# Nanobody edits against damage-inducible protein DinB

The target was damage-inducible protein DinB.

Target sequence: MLKLFQYNWQVRDEWFTLCEDMPDEELLKKRVGGFGSILHTLFHIVDVEYMWILGLRGEPVPEEPLFEEYASLQKVKNLSAQYHEKVKPFVTSWTNEMDSRKLSETDFNEEPISSRDAPIRRRVIECTHGEIIRHVIVHEIHHIGQLSIWAREIGKEPVSANLRGRGLFDN

Starting nanobody, numbered sequentially like the target: QLQLVESGGGLVQAGGSMRLSCAASRNIEFYLMGWHRQAPGKQRELVAKILFAITDYADSVKGRFTISRDNTKNTVYLQMNSLKVEDTAVYYCAAKRPGNQKVYWGQGTQVTVSS

Modelled complex:
Amino acid sequence: MLKLFQYNWQVRDEWFTLCEDMPDEELLKKRVGGFGSILHTLFHIVDVEYMWILGLRGEPVPEEPLFEEYASLQKVKNLSAQYHEKVKPFVTSWTNEMDSRKLSETDFNEEPISSRDAPIRRRVIECTHGEIIRHVIVHEIHHIGQLSIWAREIGKEPVSANLRGRGLFDN
Amino acid sequence: QLQLVESGGGLVQAGGSMRLSCAASRNIEFYLMGWHRQAPGKQRELVAKILFAITDYADSVKGRFTISRDNTKNTVYLQMNSLKVEDTAVYYCAAKRPGNQKVYWGQGTQVTVSS
């Protein structure tokens, strides 16, 4: 699990570097698919990772940031670095026992559902912290794949998707 | 604060179809999203809910209604087919983070099904 996050972080940093060689106009240009632009998609990746990690940490989750407030490459890079200060230690400290923790689900009422005159049915929507933290991995990879298409359309060589050769499995 | 705005309601003949939309002011990817309805003189009831790609429906609408989401548009949909007069209600969009108590509600949109 940790090595796949490390893969994502390396690939993300390489995408940030590639984006430095792109005009701001191309970073913000509306395109078919993903979140509509290269920069917005990178922002979304950073936002989703952080918000889920805060949720798994059990911390109060702040109001989600608006892309319009971060619509420059440097602002998205700074946000990614700022968020990484909490993300990296949490992912690094993950243990197998944490995988089985269940995500709490309640009714849309402001109070938790409780049994009264009949057995409470099991939640129809059931998922674990282990599933969520792996979803964060897969979510980034999915969106990074979308960036590769757009890089080719503007004549740029995409960042390599190869897992091997990144120094992550040197044992 | 997360704000939710419903649209797509109106008047429709029984047997017809209608699609409701719920536009959110922020990323909804982390939220349990749902549609509720309240008919005159009745309590508000859950119609459908979605978390990730997992859905659940009230028995009265199964096979007729479909909840879906487009995270790129911060929007949740309710496709309503084979509408019945008893589906007449104000439909509300709702959102909550799993494990939190706070539920965000939209203002509602009226759906009226005429015979």

All structures and outcomes reported here were predicted by computation, and none was measured.

## L32Q and F52S

The first mutant combined L32Q in CDR1 with F52S in CDR2, and it ranked far lower than the starting baseline. Binder L32 had rested against target F108, while binder F52 lay among target W52, C127, I132 and H135. The mutant could not be placed reliably on the target. Putting polar side chains at two largely hydrophobic contacts was a likely cause, and neither edit was kept.

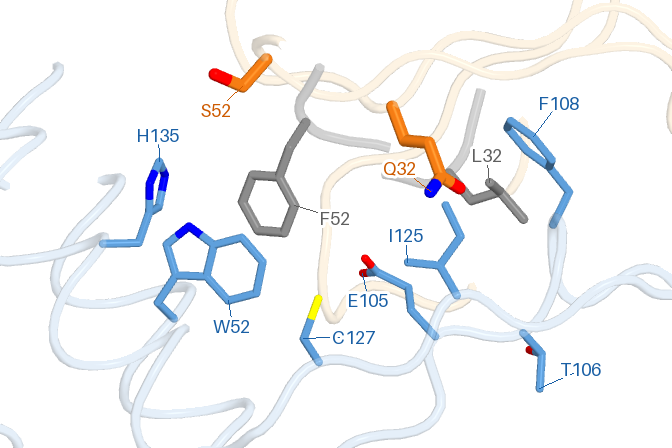
L32Q and F52S near target W52, F108 and H135, with old side chains gray, new ones orange and target residues blue. These views use one predicted model apiece and draw its polar contacts as dashes; the text follows the consensus of the predictions, so the two can differ.

## D56S, K96N and V103W

D56S in CDR2, with K96N and V103W in CDR3, gave a large predicted loss. Binder K96 had hydrogen-bonded to target T106 and the D107 backbone and lain against F108; the shorter asparagine made no lasting contact. At binder position 103, tryptophan met target N109 and E110 instead of F108, while serine 56 only grazed target V124. A looser hold on the target's F108 loop probably mattered most. The baseline was unchanged.

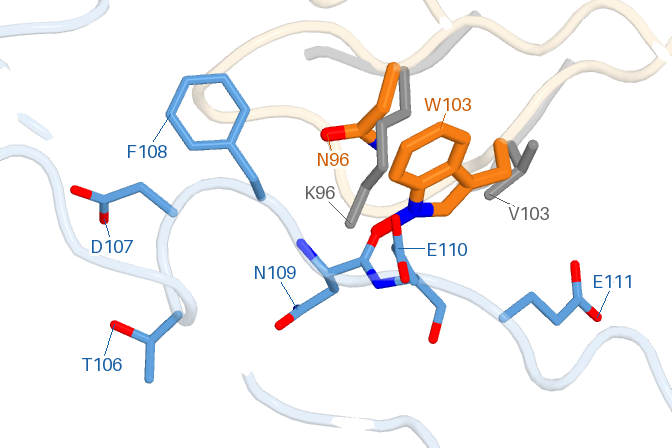
V103W and K96N beside target T106, D107, F108, N109 and E110.

## F30T and A95S

The predicted effect of F30T in CDR1 and A95S in CDR3 was positive. Binder F30 had contacted target V48, M51, W52 and E64, and threonine retained V48 and M51. Binder residue 95 remained marginal to target F108.

The nanobody shifted, bringing its N27 against target F35 and its R97 against target M51, with a salt bridge to target D47. Binder Q1 and R26 lost target E63. Removing the bulky ring may have allowed a better fit, although neither edit was tested alone. Both entered the baseline.

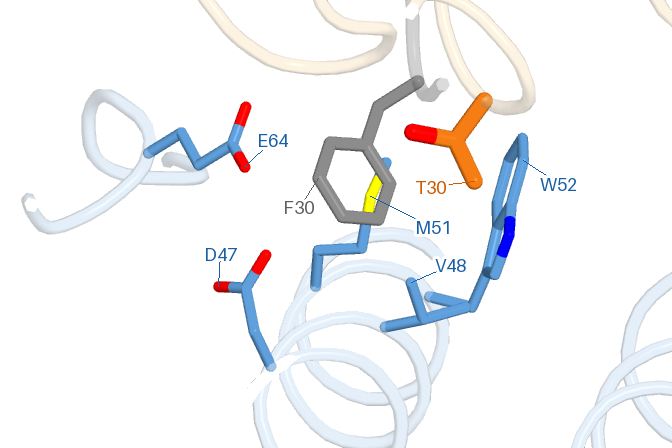
F30T among target V48, M51, W52 and E64.

## M33L, I50F and A94S

Predicted binding was weaker with M33L, I50F and A94S, one in each CDR. Binder residue 33 still brushed target F108, serine 94 still sat against it, and residue 50 lost a faint contact with target I125. Elsewhere, binder E29 lost its hydrogen bonds to target H44 and H139, and binder K49 left target I125. These indirect losses, or a hydroxyl beside the aromatic ring, may explain the result. The edits were dropped.

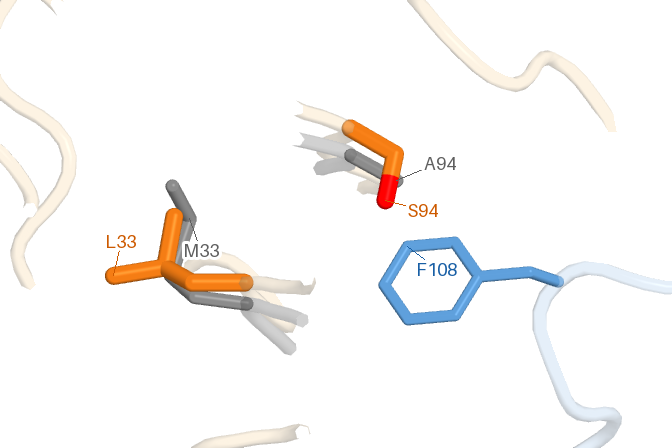
A94S and M33L next to target F108.

## F52L, R97F, P98W and G99S

Combining F52L in CDR2 with R97F, P98W and G99S in CDR3 produced a predicted gain. Binder P98 had reached only target W52, whereas tryptophan also covered G55, L56, L103 and I132. Phenylalanine 97 gave up the salt bridge to target D47 and lay on M51, G55 and V61. Serine 99 met target G55, replacing a backbone hydrogen bond with V61. Leucine 52 kept target W52 and H135 but not C127 or I132.

The nanobody moved, and its R26 regained the salt bridge to target E63. Broader burial of the nonpolar patch around target W52 plausibly outweighed the lost polar bonds. All four edits were carried forward.

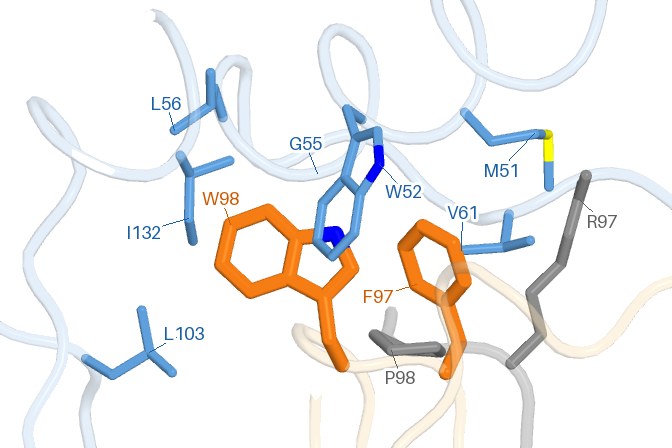
R97F and P98W with target M51, W52, G55, L56, V61, L103 and I132.

## N27D, L51N, D56F and S95T

The mutant carrying N27D, L51N, D56F and S95T ranked far below the baseline and was discarded. In CDR1, the lightly engaged N27 became an aspartate that hydrogen-bonded to target H44 but sat near the negative charge of target D47. Asparagine 51 lost leucine's contact with target I125, phenylalanine 56 found no stable partner, and residue 95 stayed peripheral. The binder shifted, and its R26 left target E63 and L66. Charge repulsion and lost hydrophobic packing were both plausible causes.

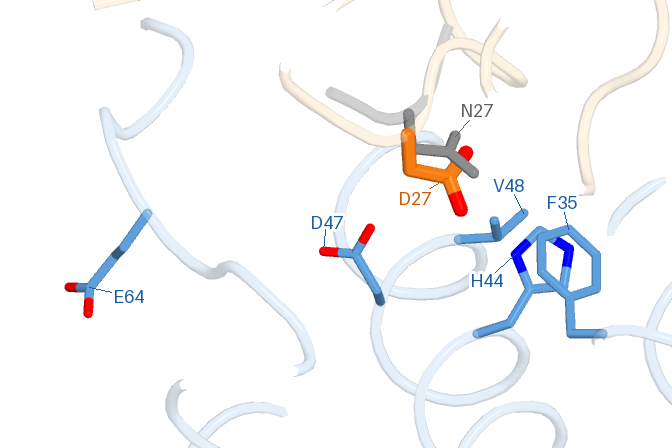
N27D near target F35, H44 and D47.

## L32F and M33P

The adjacent CDR1 edits L32F and M33P had a negative predicted effect. Binder L32 had fitted against target T106 and F108, but phenylalanine met I125 instead. Proline 33 lost a slight contact with target F108, and the binder's framework L46 also left that ring. A larger side chain beside a backbone-restricting proline may have distorted the surface holding it. The baseline stood.

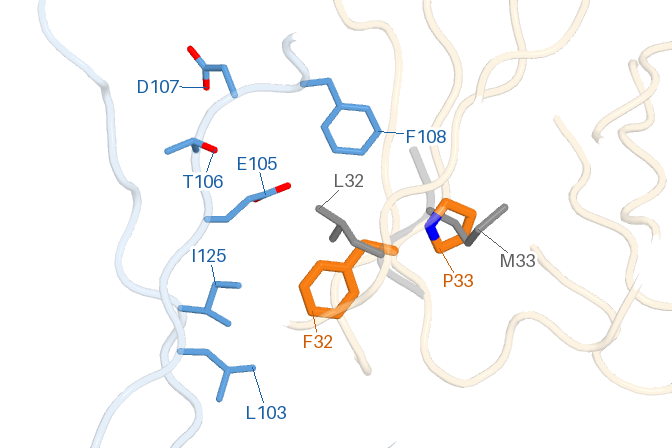
L32F and M33P with target T106, F108 and I125.

## N27R, L51M and F97L

Together, N27R, L51M and F97L weakened predicted binding and were not kept. Arginine 27 added a salt bridge to target D47 and contacts with M51 and E64. However, methionine 51 moved from target I125 to W52 and L103, and leucine 97 kept target V61 while losing M51 and G55. The new charge pair apparently did not compensate for the altered hydrophobic packing.

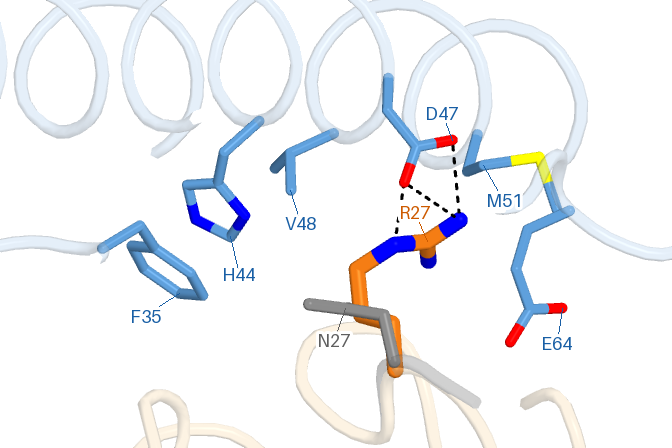
N27R beside target D47, M51 and E64.

## R26Y, E29Q, L52W and K96Y

A large predicted loss followed R26Y, E29Q, L52W and K96Y. In the baseline, binder R26 paired with target E63, binder E29 hydrogen-bonded to target H44 and H139, and binder K96 held target D107 and F108. The edits removed all three charges and enlarged the side chain facing target W52 and H135. No dependable binding orientation emerged, so the loss could not be traced to a particular contact. The baseline was retained.

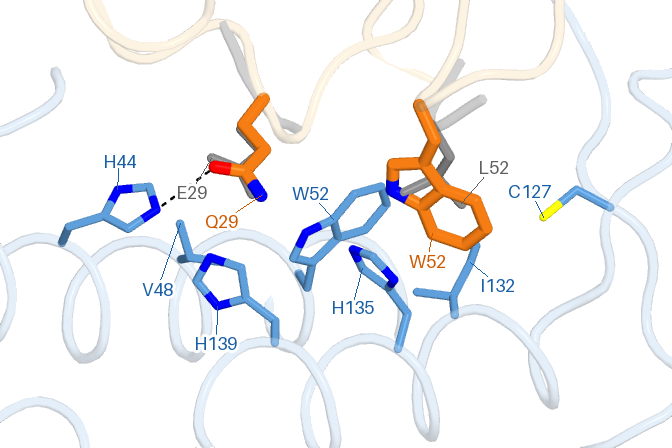
E29Q and L52W near target H44, W52, H135 and H139.

## I54L and D56S

The CDR2 edits I54L and D56S left predicted binding about the same. Leucine 54 contacted target I125 and C127 as isoleucine had, consistent with their similar size and hydrophobicity. Serine 56 only skimmed target R123 and I125, much as aspartate had skimmed R123. This mutant did not replace the baseline.

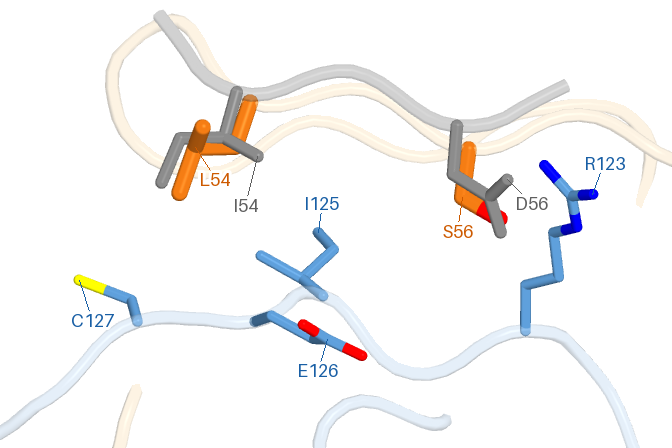
I54L and D56S beside target R123, I125 and C127.

## I54L, W98F and N100G

With I54L joined by the CDR3 edits W98F and N100G, the mutant ranked higher and became the baseline. Binder residues 54 and 98 kept their partners, so phenylalanine was large enough to span the patch around target W52. Glycine 100 came just within reach of target E105. Nearby, binder S99 gained a hydrogen bond to the target G55 backbone, and binder Q101 gained one to target E105. The smaller ring or the flexible glycine may have let CDR3 settle into these bonds.

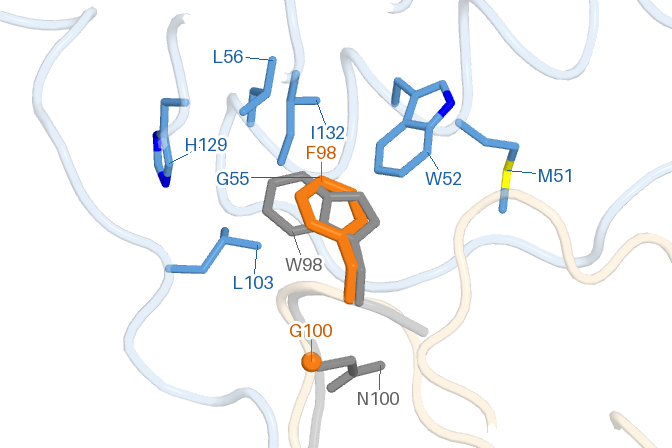
W98F and N100G, shown with target W52, G55, L56, L103 and I132.

## D56Q and K102N

The predicted effect of D56Q in CDR2 and K102N in CDR3 was neutral. Glutamine 56 reached further than aspartate, hydrogen-bonding to the backbone of target R123 and V124 and contacting I125. Binder residue 102 had no consistent partner in either form. The contacts did not explain why the added bonds brought no benefit, and the baseline was unchanged.

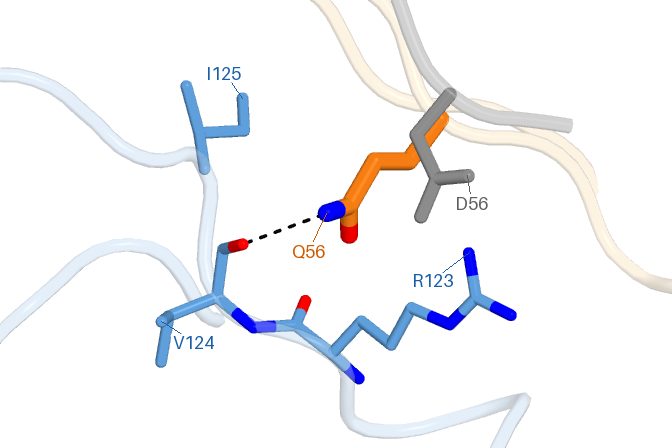
D56Q alongside target R123, V124 and I125.

## L52F, S95A and F98L

Two reversions, L52F and S95A, together with F98L gave a predicted loss. Phenylalanine 52 recovered target C127 and I132, and residue 95 changed little. Leucine 98 no longer reached target L56. Binder L54 also lost target C127, and binder K96 and Q101 lost hydrogen bonds to target E105. Leucine may have filled the patch less well than a ring, although the reversions could have contributed. None was kept.

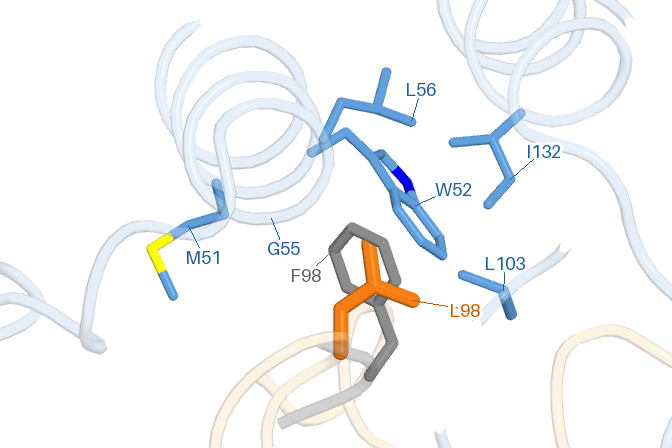
F98L among target W52, G55, L56, L103 and I132.

## D56Y, S95R and G100N

The mutant with D56Y, S95R and G100N ranked lower. All three binder positions had been marginal, and each gained an interaction: tyrosine lay against target R123, arginine formed a salt bridge with target E64, and the asparagine backbone bonded to target E105. Meanwhile, binder F98 lost target L56, and binder Q101 lost its bond to target E105. The additions may have come at the expense of the existing CDR3 fit, and the baseline stayed.

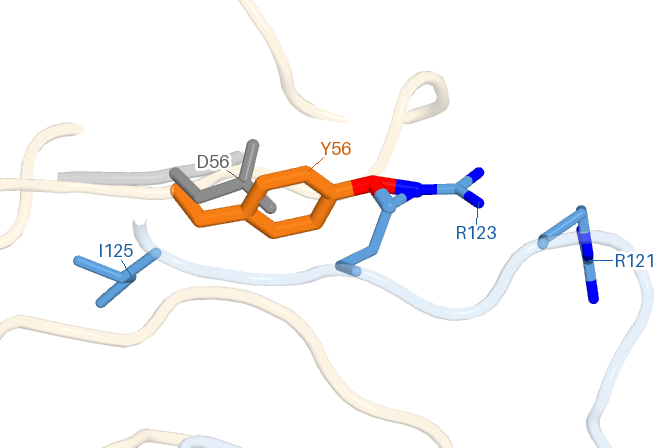
D56Y near target R121, R123 and I125.

## T30I and V103R

Predicted binding became weaker with T30I and V103R, so both were dropped. Isoleucine 30 kept threonine's contacts with target M51 and W52. Arginine 103 stayed on target F108, bonded to its backbone and added a salt bridge to target E110. However, binder K96 lost its bond to target D107, and binder F98 withdrew from target L56 and I132. This suggested that accommodating the larger side chains displaced CDR3.

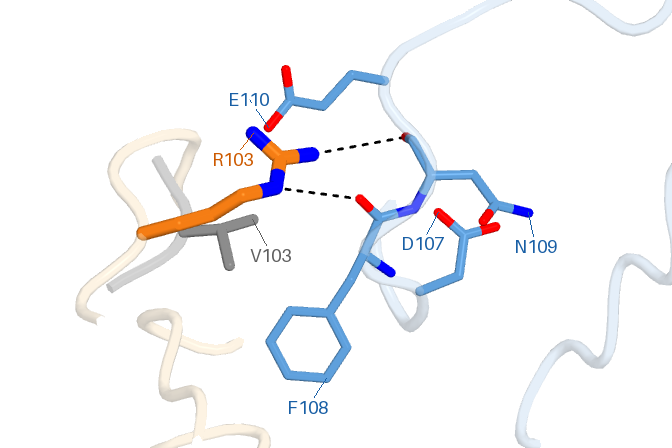
V103R beside target D107, F108 and E110.

## T30G, L54I, F98P and Q101T

T30G, L54I, F98P and Q101T had a strongly negative predicted effect. Proline 98 kept target L103 and made a backbone bond to target S104, but abandoned W52, G55, L56 and I132. Glycine 30 scarcely reached target M51 and W52, isoleucine 54 lost target C127, and threonine 101 lacked the bond to target E105. Uncovering the hydrophobic patch probably outweighed a new salt bridge between binder K49 and target D107. The edits were discarded.

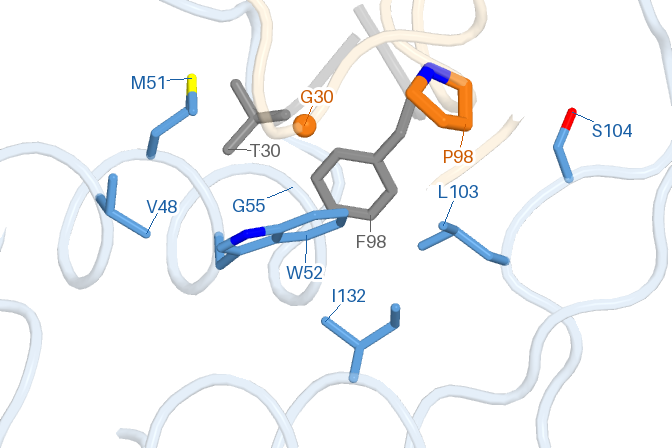
F98P and T30G with target M51, W52, L103, S104 and I132.

## The resulting design

The best design overall carried F30T, F52L, I54L, A95S, R97F, P98F, G99S and N100G. It ranked far higher than the start, and its interface was predicted with confidence.

Final sequence: QLQLVESGGGLVQAGGSMRLSCAASRNIETYLMGWHRQAPGKQRELVAKILLALTDYADSVKGRFTISRDNTKNTVYLQMNSLKVEDTAVYYCASKFFSGQKVYWGQGTQVTVSS

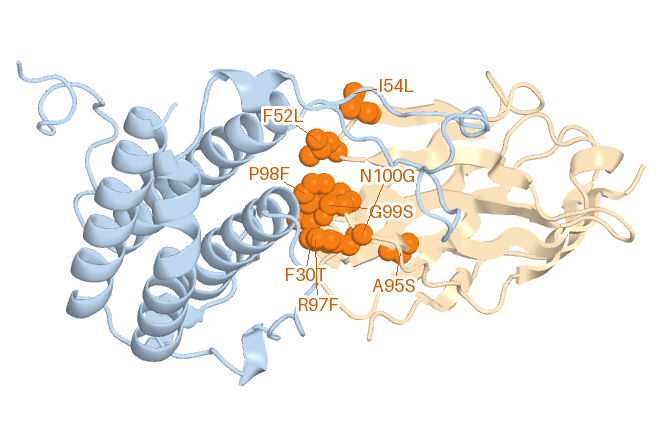
The final complex, with the target pale blue, the binder pale orange and side chains differing from the start as orange spheres.

The predictions favored hydrophobic coverage of the target surface formed by M51, W52, G55, L56, V61, L103 and I132. Aromatic rings at binder positions 97 and 98 supplied much of it, flanked by a compact threonine at 30 and leucine at 52. Aliphatic side chains at binder positions 51 and 54 suited the neighboring area around target I125.

They also favored keeping target F108 enclosed by binder L32, H36, L46, K49, A94, K96 and V103, with the two long lysines bonding to the backbone of that target loop. Further polar contacts linked binder E29 to target H44 and H139, binder S99 to target G55, and binder Q101, next to a glycine, to target E105.

Because edits were always combined, preferences at single positions remained inferences. The predictions disfavored mutants with polar replacements at binder positions 32, 51 or 52, an acid near target D47, or the loss of binder K96 or either ring at 97 and 98. Extra contacts from binder position 56 brought no evident advantage, and added salt bridges were not favored when they came with poorer hydrophobic packing by CDR3.